Side-chain changes in a minibinder against a DUF4364 family protein

The target was a DUF4364 family protein from Bacillota: MQQHGFIHDMLDVKVLILFVASKALYPLSLQKIYELCFQDDCLSYFDVSVAVPQMVESGHLEKTGEDEYVITDKGREQEEVTSDAIAYPVMQRALAAVERFNREIKRQSMVRTEVIPREGGDFSVVLGLDDEKSNLMTLELMAPTQTQGRALARAFSRRAEKIFQLVMTELLEEAEGKNNEKL

The starting design was a 90-residue minibinder: SDDDELEKEIIKAAKEKARKAAREYLKTGKTQTVTIDLSDYKSSSRKGIVTVTLYPDGTIKTEMKANAAGLAIVLKLALIIEKILAFVAN

Modelled complex:
């Protein structure tokens, strides 16, 4: 399949897909692979749609679900050989995109929110932040309406780590005294 | 060391040759052969040659010879070239 304005052969397509898959910490959909590899013009979704099944057949990727792909051990060994063929600006953009994706998915998996009606007609908003092994923080806030409760939950999902840092900073500064001001 | 830098140069050259052959295979579907002869590089005592052939049906054949000093790099080159060619061998 011909591209629009750039030359992309199947080797270049597979090399970049393999690089992105090697840096991803979570399964990728076909659409996500396309987005992470080819942020700007010139490549079609078709190129990715041909390459990914071929890479599954060759054993470099594994299909783990309906539209979920992960790199295999064979793929990681291949990536070690091929990644230096990627032009530096292309690699930088793809790496930044994958790192953003990893942070976003990690944040989503670590955050729990629930908006619970209460008997008084207002709402309890339960906001949890976990790490991989334990609960780091759980907040319970009041919201007078369901709309406000959902807004709080959405805001927490975006900012949970920052909120945790702010809470810990305030509590630790008070508990330990700040800048030896007690003297 | 000087030997580590020469090895990196040889590996880089092998990758470039293998990528060129892989691209030609994608365009033509015809047999491609990649050969690295250590004697083409101003190496000290390391001697060897590796030839990797990719056939139209996608099969790959590797032939190699090396003295004791050259064996490790020839094996590494064979693996690298094979992986690159196999990536397009379908």
């Amino acid at each position: 399949m011909q591209q629009h304005g750039f030359i992309h052969d199947m080797l270049d397509v597979k090399v970049l897909i393999l690089f992105v898959a090697s840096k991803a910490l979570y399964p990728l959909s076909l659409q996500k692979i396309y987005e992470l590899c080819f942020q700007d013009d010139c490549l079609s979704y078709f190129d990715v749609s041909v390459a990914v099944p071929q890479m599954v057949e060759s054993g470099h990727l594994e299909k783990t679900g309906e539209d979920e792909y992960v790199i295999t051990d064979k793929g990681r060994e291949q990536e070690e050989v091929t990644s230096d063929a990627i032009a530096y600006p292309v690699m930088q953009r793809a790496l930044a995109a994958v790192e953003r994706f990893n942070r976003e998915i990690k944040r989503q998996s670590m955050v729990r929110t629930e908006v619970i009606p209460r008997e008084g007609g207002d709402f309890s908003v339960v906001l949890g932040l976990d790490d991989e092994k334990s609960n780091l923080m759980t907040l319970e806030l009041m919201a007078p309406t369901q709309t406000q409760g959902r807004a709080l939950a959405r805001a927490f999902s975006r900012r949970a780590e920052k909120i945790f840092q702010l809470v810990m900073t305030e509590l630790l500064e008070e508990a330990e005294g700040k800048n030896n001001e007690k003297l | 060391s000087d030997d580590d830098e020469l090895e990196k140069e040889i590996i880089k050259a092998a990758k470039e040759k293998a990528r060129k052959a892989a691209r030609e295979y994608l365009k033509t579907g015809k047999t491609q052969t990649v050969t690295i002869d250590l004697s083409d590089y101003k190496s000290s005592s390391r001697k060897g040659i590796v030839t990797v052939t990719l056939y139209p049906d996608g099969t790959i054949k590797t032939e190699m010879k090396a003295n004791a000093a050259g064996l490790a790099i020839v094996l590494k080159l064979a693996l690298i070239i094979e992986k690159i060619l196999a990536f397009v061998a379908n």

All structures and binding outcomes here were computed, not measured.

Two binder helices met the target. On the first, Lys15 and Arg23 paired with target aspartates, while Arg19 and Leu26 lay against target Leu11. On the second, Lys83 and Ile84 rested on target Val81, Val88 touched target Leu11, and Phe87 sat in a pocket lined by target Lys14, Val15, Leu18, Met55, His60 and Gln78. Each variant was compared with its parent sequence, the best design up to that point.

1. With Arg23Tyr/Lys83His, predicted binding was far poorer. Binder Arg23 had formed salt bridges with target Asp9 and Asp12, and binder Lys83 with target Glu77. The variant could not be placed reliably, perhaps because it gave up positive charge facing these acids.

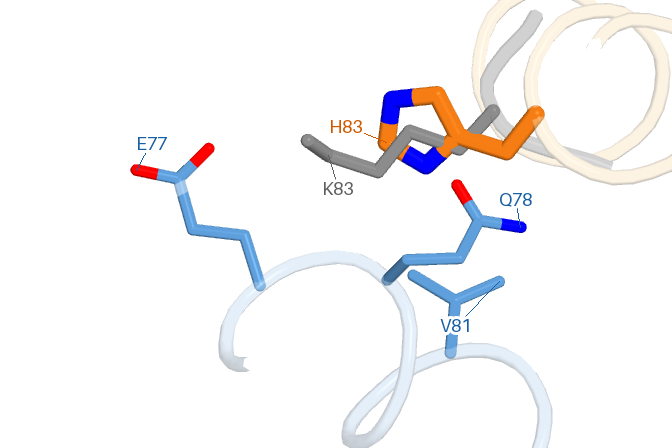
Lys83His beside target Glu77, Gln78 and Val81, with the old side chain gray, the new one orange and target residues blue. In every panel, a dashed line is a polar contact in that particular model; the discussion ignores those that don't recur across predictions.

2. Leu26Asp/Phe87Pro was computed to bind far worse than the parent sequence. Binder Leu26 had covered target Met10 and Leu11, a poor setting for a carboxylate, and proline could both empty the pocket and distort the helix. No dependable complex emerged.

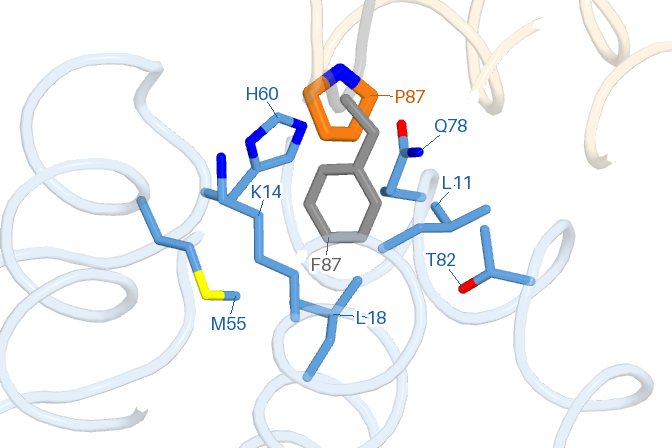
Phe87Pro, overlaid on the parent's pose, near target Leu11, Lys14 and Leu18.

3. Arg23Lys had higher predicted affinity and became the parent sequence. Like arginine, lysine lay against target Asp9 and Leu11 and formed salt bridges with Asp9 and Asp12. Elsewhere, binder Lys83 lost contact with target Glu77 and Val81. The retained charge suited this acidic patch, but the contacts did not explain the gain.

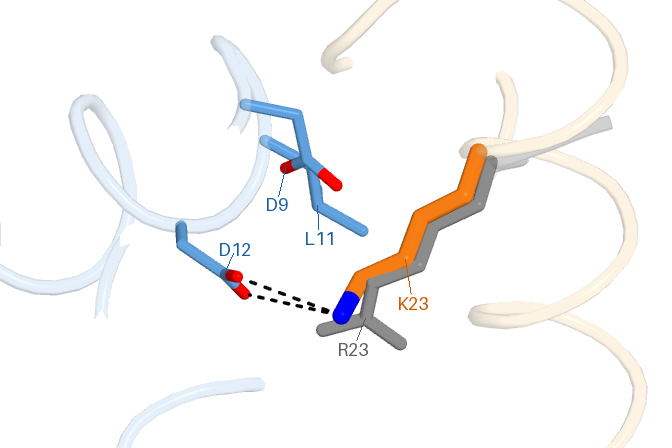
Arg23Lys with target Asp9, Leu11 and Asp12.

4. The binder with Arg19Leu was modelled as far weaker than the parent sequence. Leucine kept arginine's contacts with target Leu11 and Ala85, but binder Lys15 lost its hydrogen bond to the backbone of target Val81. Nonpolar contact alone apparently could not replace arginine.

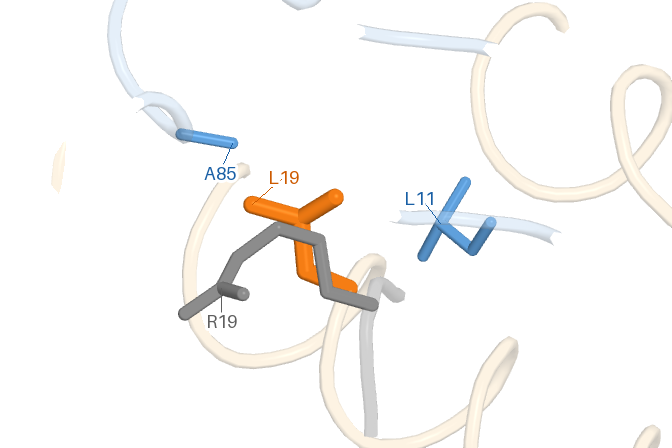
Arg19Leu with target Leu11 and Ala85.

5. Under Lys15Asn/Phe87Tyr, predicted binding suffered greatly, and no trustworthy pose was found. Asparagine could not reproduce the salt bridge from binder Lys15 to target Asp84, and tyrosine added a hydroxyl to a ring that had occupied a largely nonpolar pocket. Either might have been responsible.

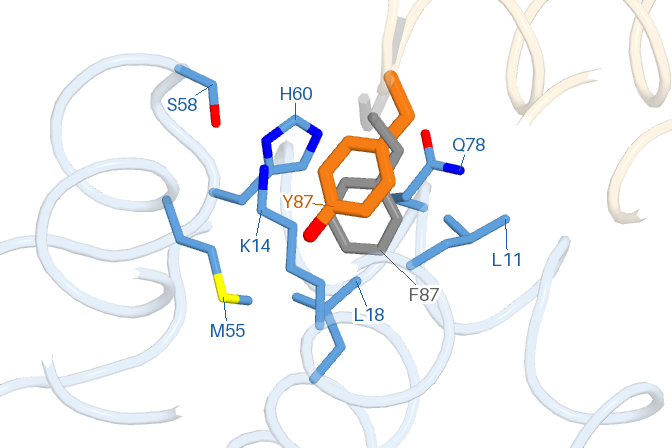
Phe87Tyr among target Leu18, Met55, Ser58 and His60.

6. Lys23Arg/Phe87Trp was expected to make the binder far less potent. Its placement was uncertain. Binder Arg23 had paired with the target aspartates in the starting design, so crowding of the pocket by tryptophan was a plausible cause, though the variant also undid a favorable change.

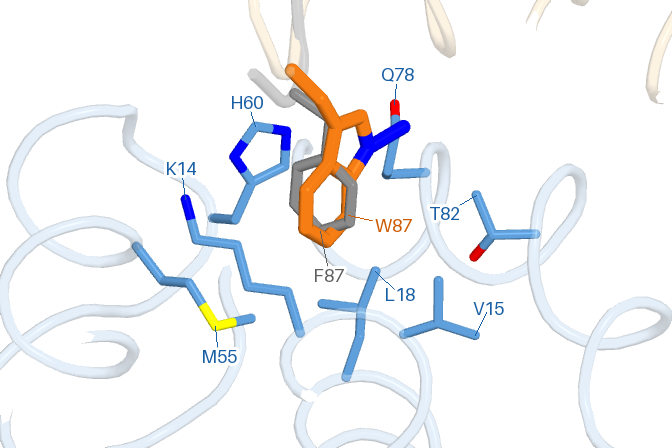
Phe87Trp among target Val15, Leu18, Met55 and His60.

7. With Arg19Leu/Lys83Asn, binding was predicted to be much poorer. Binder Arg19 had touched target Leu11 and Ala85, and binder Lys83 had shared a backbone hydrogen bond with target Gln78. The variant had no reliable pose, and since Arg19Leu was costly alone, the effect of asparagine remained unclear.

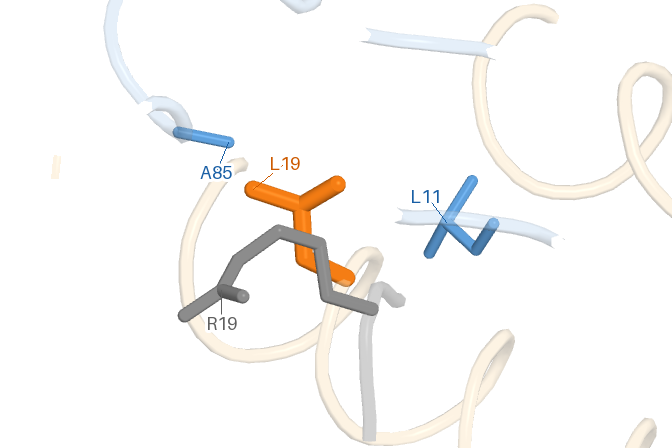
Arg19Leu beside target Leu11 and Ala85.

8. Lys15Arg came out far worse than the parent sequence in computed binding. Arginine kept the salt bridge to target Asp84 but lost both the packing and the backbone hydrogen bond at target Val81, while binder Lys83 regained its bridge to target Glu77. Lysine's shape thus seemed to matter beyond its charge.

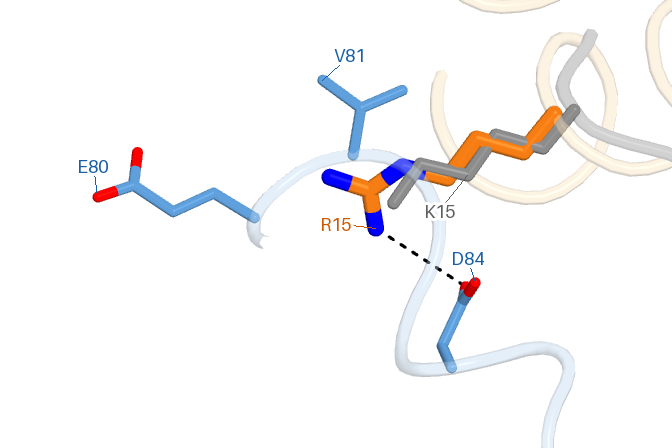
Lys15Arg with target Glu80, Val81 and Asp84.

9. Leu26Phe/Ile80Arg had far lower predicted affinity. Binder Leu26 had rested on target Met10 and Leu11, while binder Ile80 only grazed target Val81. Added bulk or charge may have disturbed the fit, but the modelled complex was too uncertain to tell.

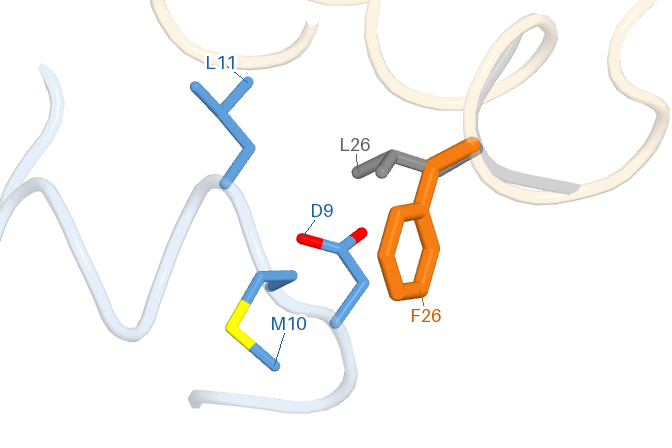
Leu26Phe, overlaid on the parent's pose, near target Asp9, Met10 and Leu11.

10. The binder with Lys83Thr/Asn90Thr was predicted to be weaker than the parent sequence. Binder Thr83 lay against target Gln78 and Val81 but lacked the earlier backbone hydrogen bond to Gln78, a possible cost. Binder residue 90, previously brushing target Gln54, now also brushed target Lys14 and Ser58.

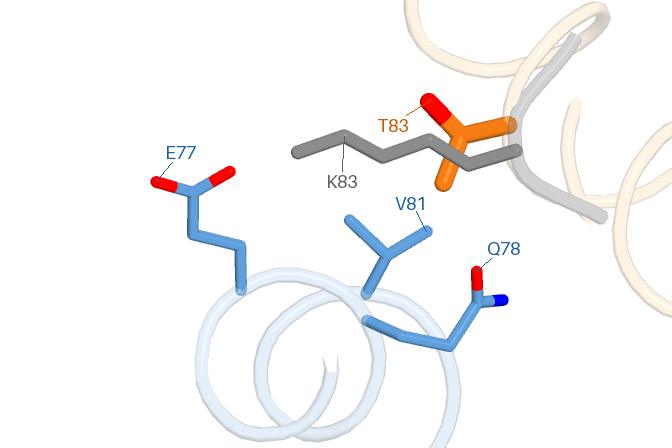
Lys83Thr with target Glu77, Gln78 and Val81.

11. With Leu26Phe/Phe87Ile, modelled binding fell sharply, leaving no credible pose. A ring at binder position 26 may have crowded target Met10 and Leu11, or isoleucine, which branches close to the backbone, may have fitted the pocket poorly.

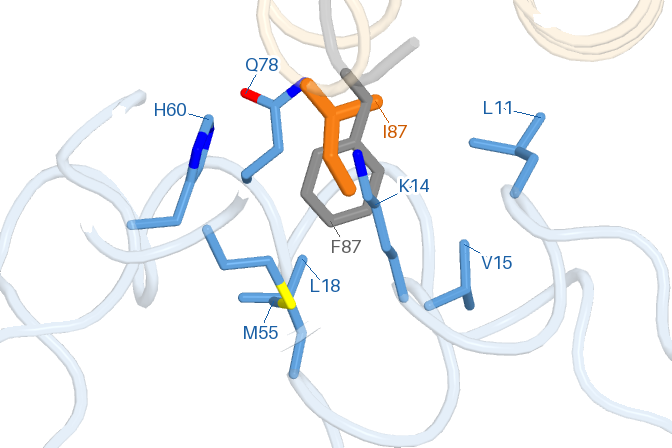
Phe87Ile among target Leu11, Lys14, Val15 and Leu18.

12. Ser1Asp/Phe87Pro was expected to leave the binder much less potent, and its position on the target was unresolved. Binder Ser1 had made no lasting target contact, whereas Phe87 had filled the pocket and shared a backbone hydrogen bond with target Lys14. Proline was the likelier cause, though it was not tested alone.

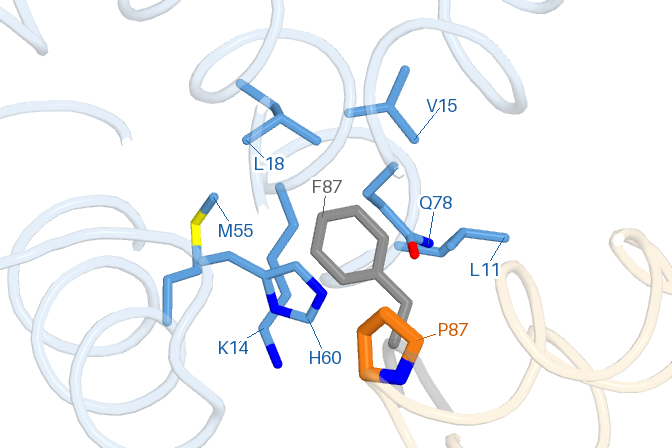
Phe87Pro, overlaid on the parent's pose, near target Lys14, Leu18 and Met55.

13. With Lys83Met/Phe87Leu, predicted binding was better, and both changes were carried forward. Binder Met83 kept the backbone hydrogen bond to target Gln78 and added packing against target Glu77, Gln78 and Val81. Binder Leu87 no longer reached target Val15, Met55 or His60, but held the rest of the pocket and the hydrogen bond to Lys14. Both nonpolar side chains plausibly suited their surfaces, but their contributions could not be separated.

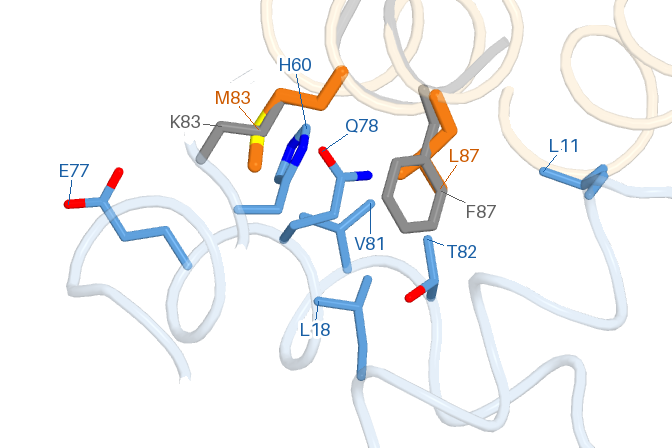
Lys83Met/Phe87Leu with target Leu11, Leu18, Glu77, Gln78 and Val81.

14. Lys15Thr/Val88Met was computed to bind far worse than the new parent sequence and could not be positioned with confidence. Threonine lacked the length and charge with which binder Lys15 had engaged target Val81 and Asp84. Methionine may also have been too large for valine's place against target Leu11.

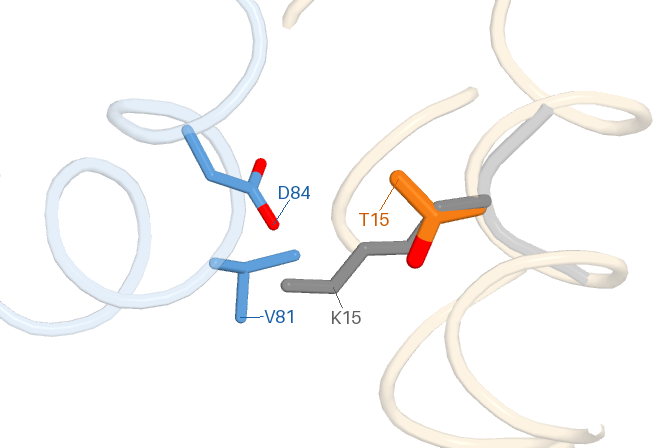
Lys15Thr, overlaid on the parent's pose, near target Val81 and Asp84.

15. Ile73Val/Leu79Lys had higher predicted affinity and became the parent sequence. Neither original residue had touched the target consistently, nor did binder Val73, while binder Lys79 just reached target Glu77. Attraction between these opposite charges may have helped, but so slight a contact left the gain largely unexplained.

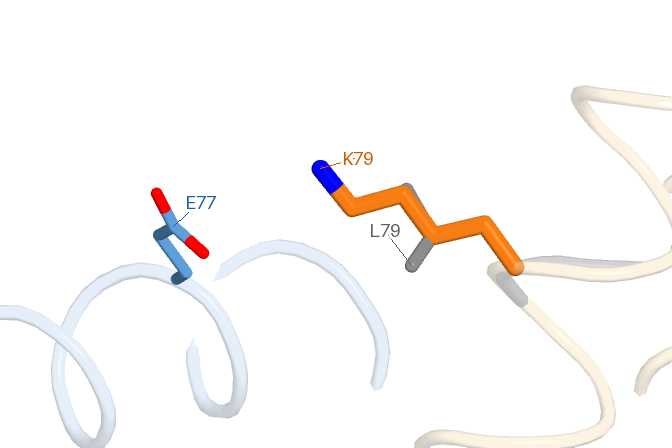
Leu79Lys beside target Glu77.

16. The binder with Lys15Tyr/Met83Ser was modelled as much weaker, with no dependable pose. Tyrosine removed the charge that had paired with target Asp84, and serine was probably too small to cover target Glu77, Gln78 and Val81 as methionine had.

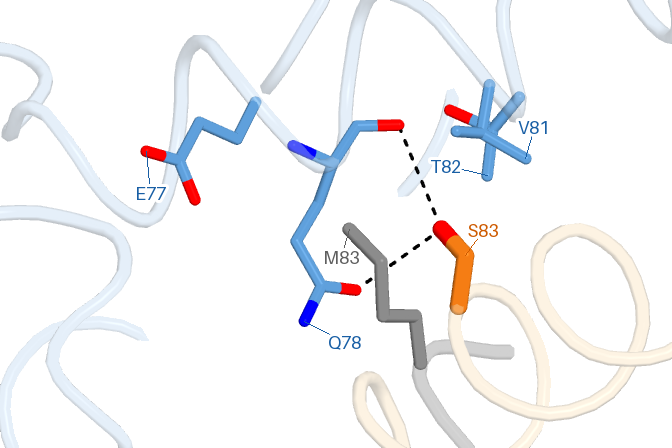
Met83Ser with target Glu77, Gln78, Val81 and Thr82.

17. Under Arg19Lys/Lys23Arg, predicted binding suffered heavily. In the parent sequence, binder Arg19 now also formed a salt bridge with target Asp84. Lysine lost that bridge and the contact with target Ala85, keeping only Leu11. Binder Arg23 still paired with target Asp9 and Asp12, but had ranked below lysine earlier, so both changes may have contributed.

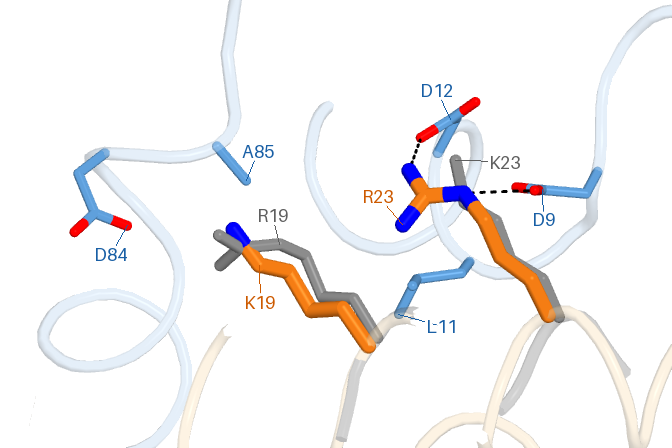
Arg19Lys/Lys23Arg with target Asp9, Leu11, Asp12, Asp84 and Ala85.

18. Glu82Phe/Met83Lys was expected to render the binder far less potent. Binder residue 82 had no persistent target contact in either form. Binder Lys83 retained the backbone hydrogen bond to target Gln78 but lost methionine's packing, a plausible cause, although an indirect effect of phenylalanine remained possible.

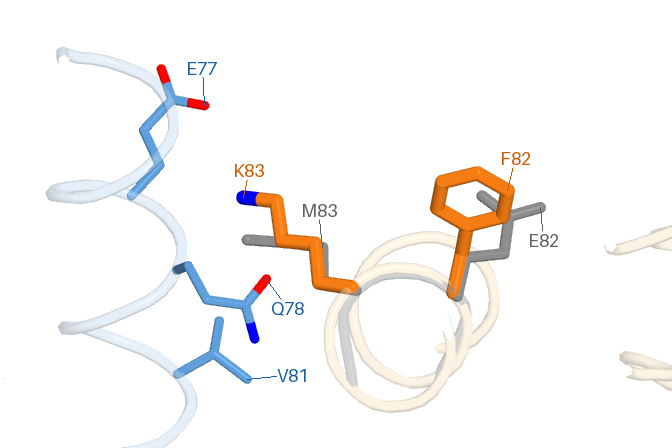
Glu82Phe/Met83Lys with target Glu77, Gln78 and Val81.

The best design was variant 15, which carried Arg23Lys/Ile73Val/Leu79Lys/Lys83Met/Phe87Leu relative to the start. Its interface was modelled with confidence, and its predicted binding was far better than that of the starting design.

Its sequence was: SDDDELEKEIIKAAKEKARKAAKEYLKTGKTQTVTIDLSDYKSSSRKGIVTVTLYPDGTIKTEMKANAAGLAVVLKLAKIIEMILALVAN

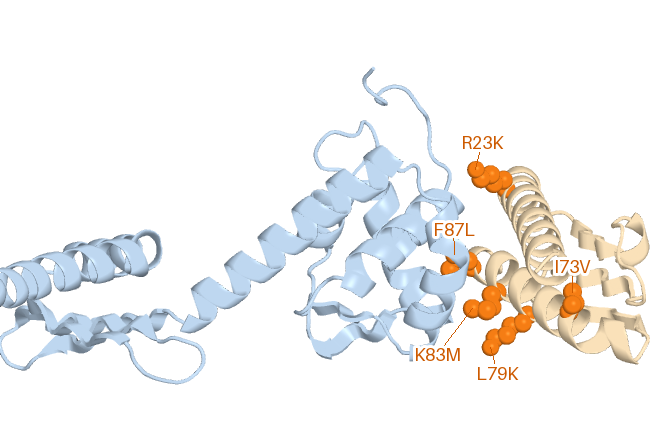
The final complex, with the target pale blue, the binder pale orange and side chains that differ from the start as orange spheres.

The predictions favored a binder that covered target Leu11 and Val81 and offered positive charge to the nearby aspartates. On the binder's first helix, that meant Lys15 for target Val81 and Asp84, Arg19 for target Leu11, Asp84 and Ala85, Lys23 for target Asp9 and Asp12, and Leu26 for target Met10 and Leu11. On the second, they favored nonpolar side chains of moderate size: Met83 and Ile84 over target Val81, Leu87 in the pocket by target Lys14 and Leu18, and Val88 against target Leu11.

They argued against treating lysine and arginine as interchangeable, and against leucine at binder position 19. On the weaker evidence of paired changes, they also disfavored aspartate or phenylalanine at 26, polar residues at 83, and proline, isoleucine, tyrosine or tryptophan at 87.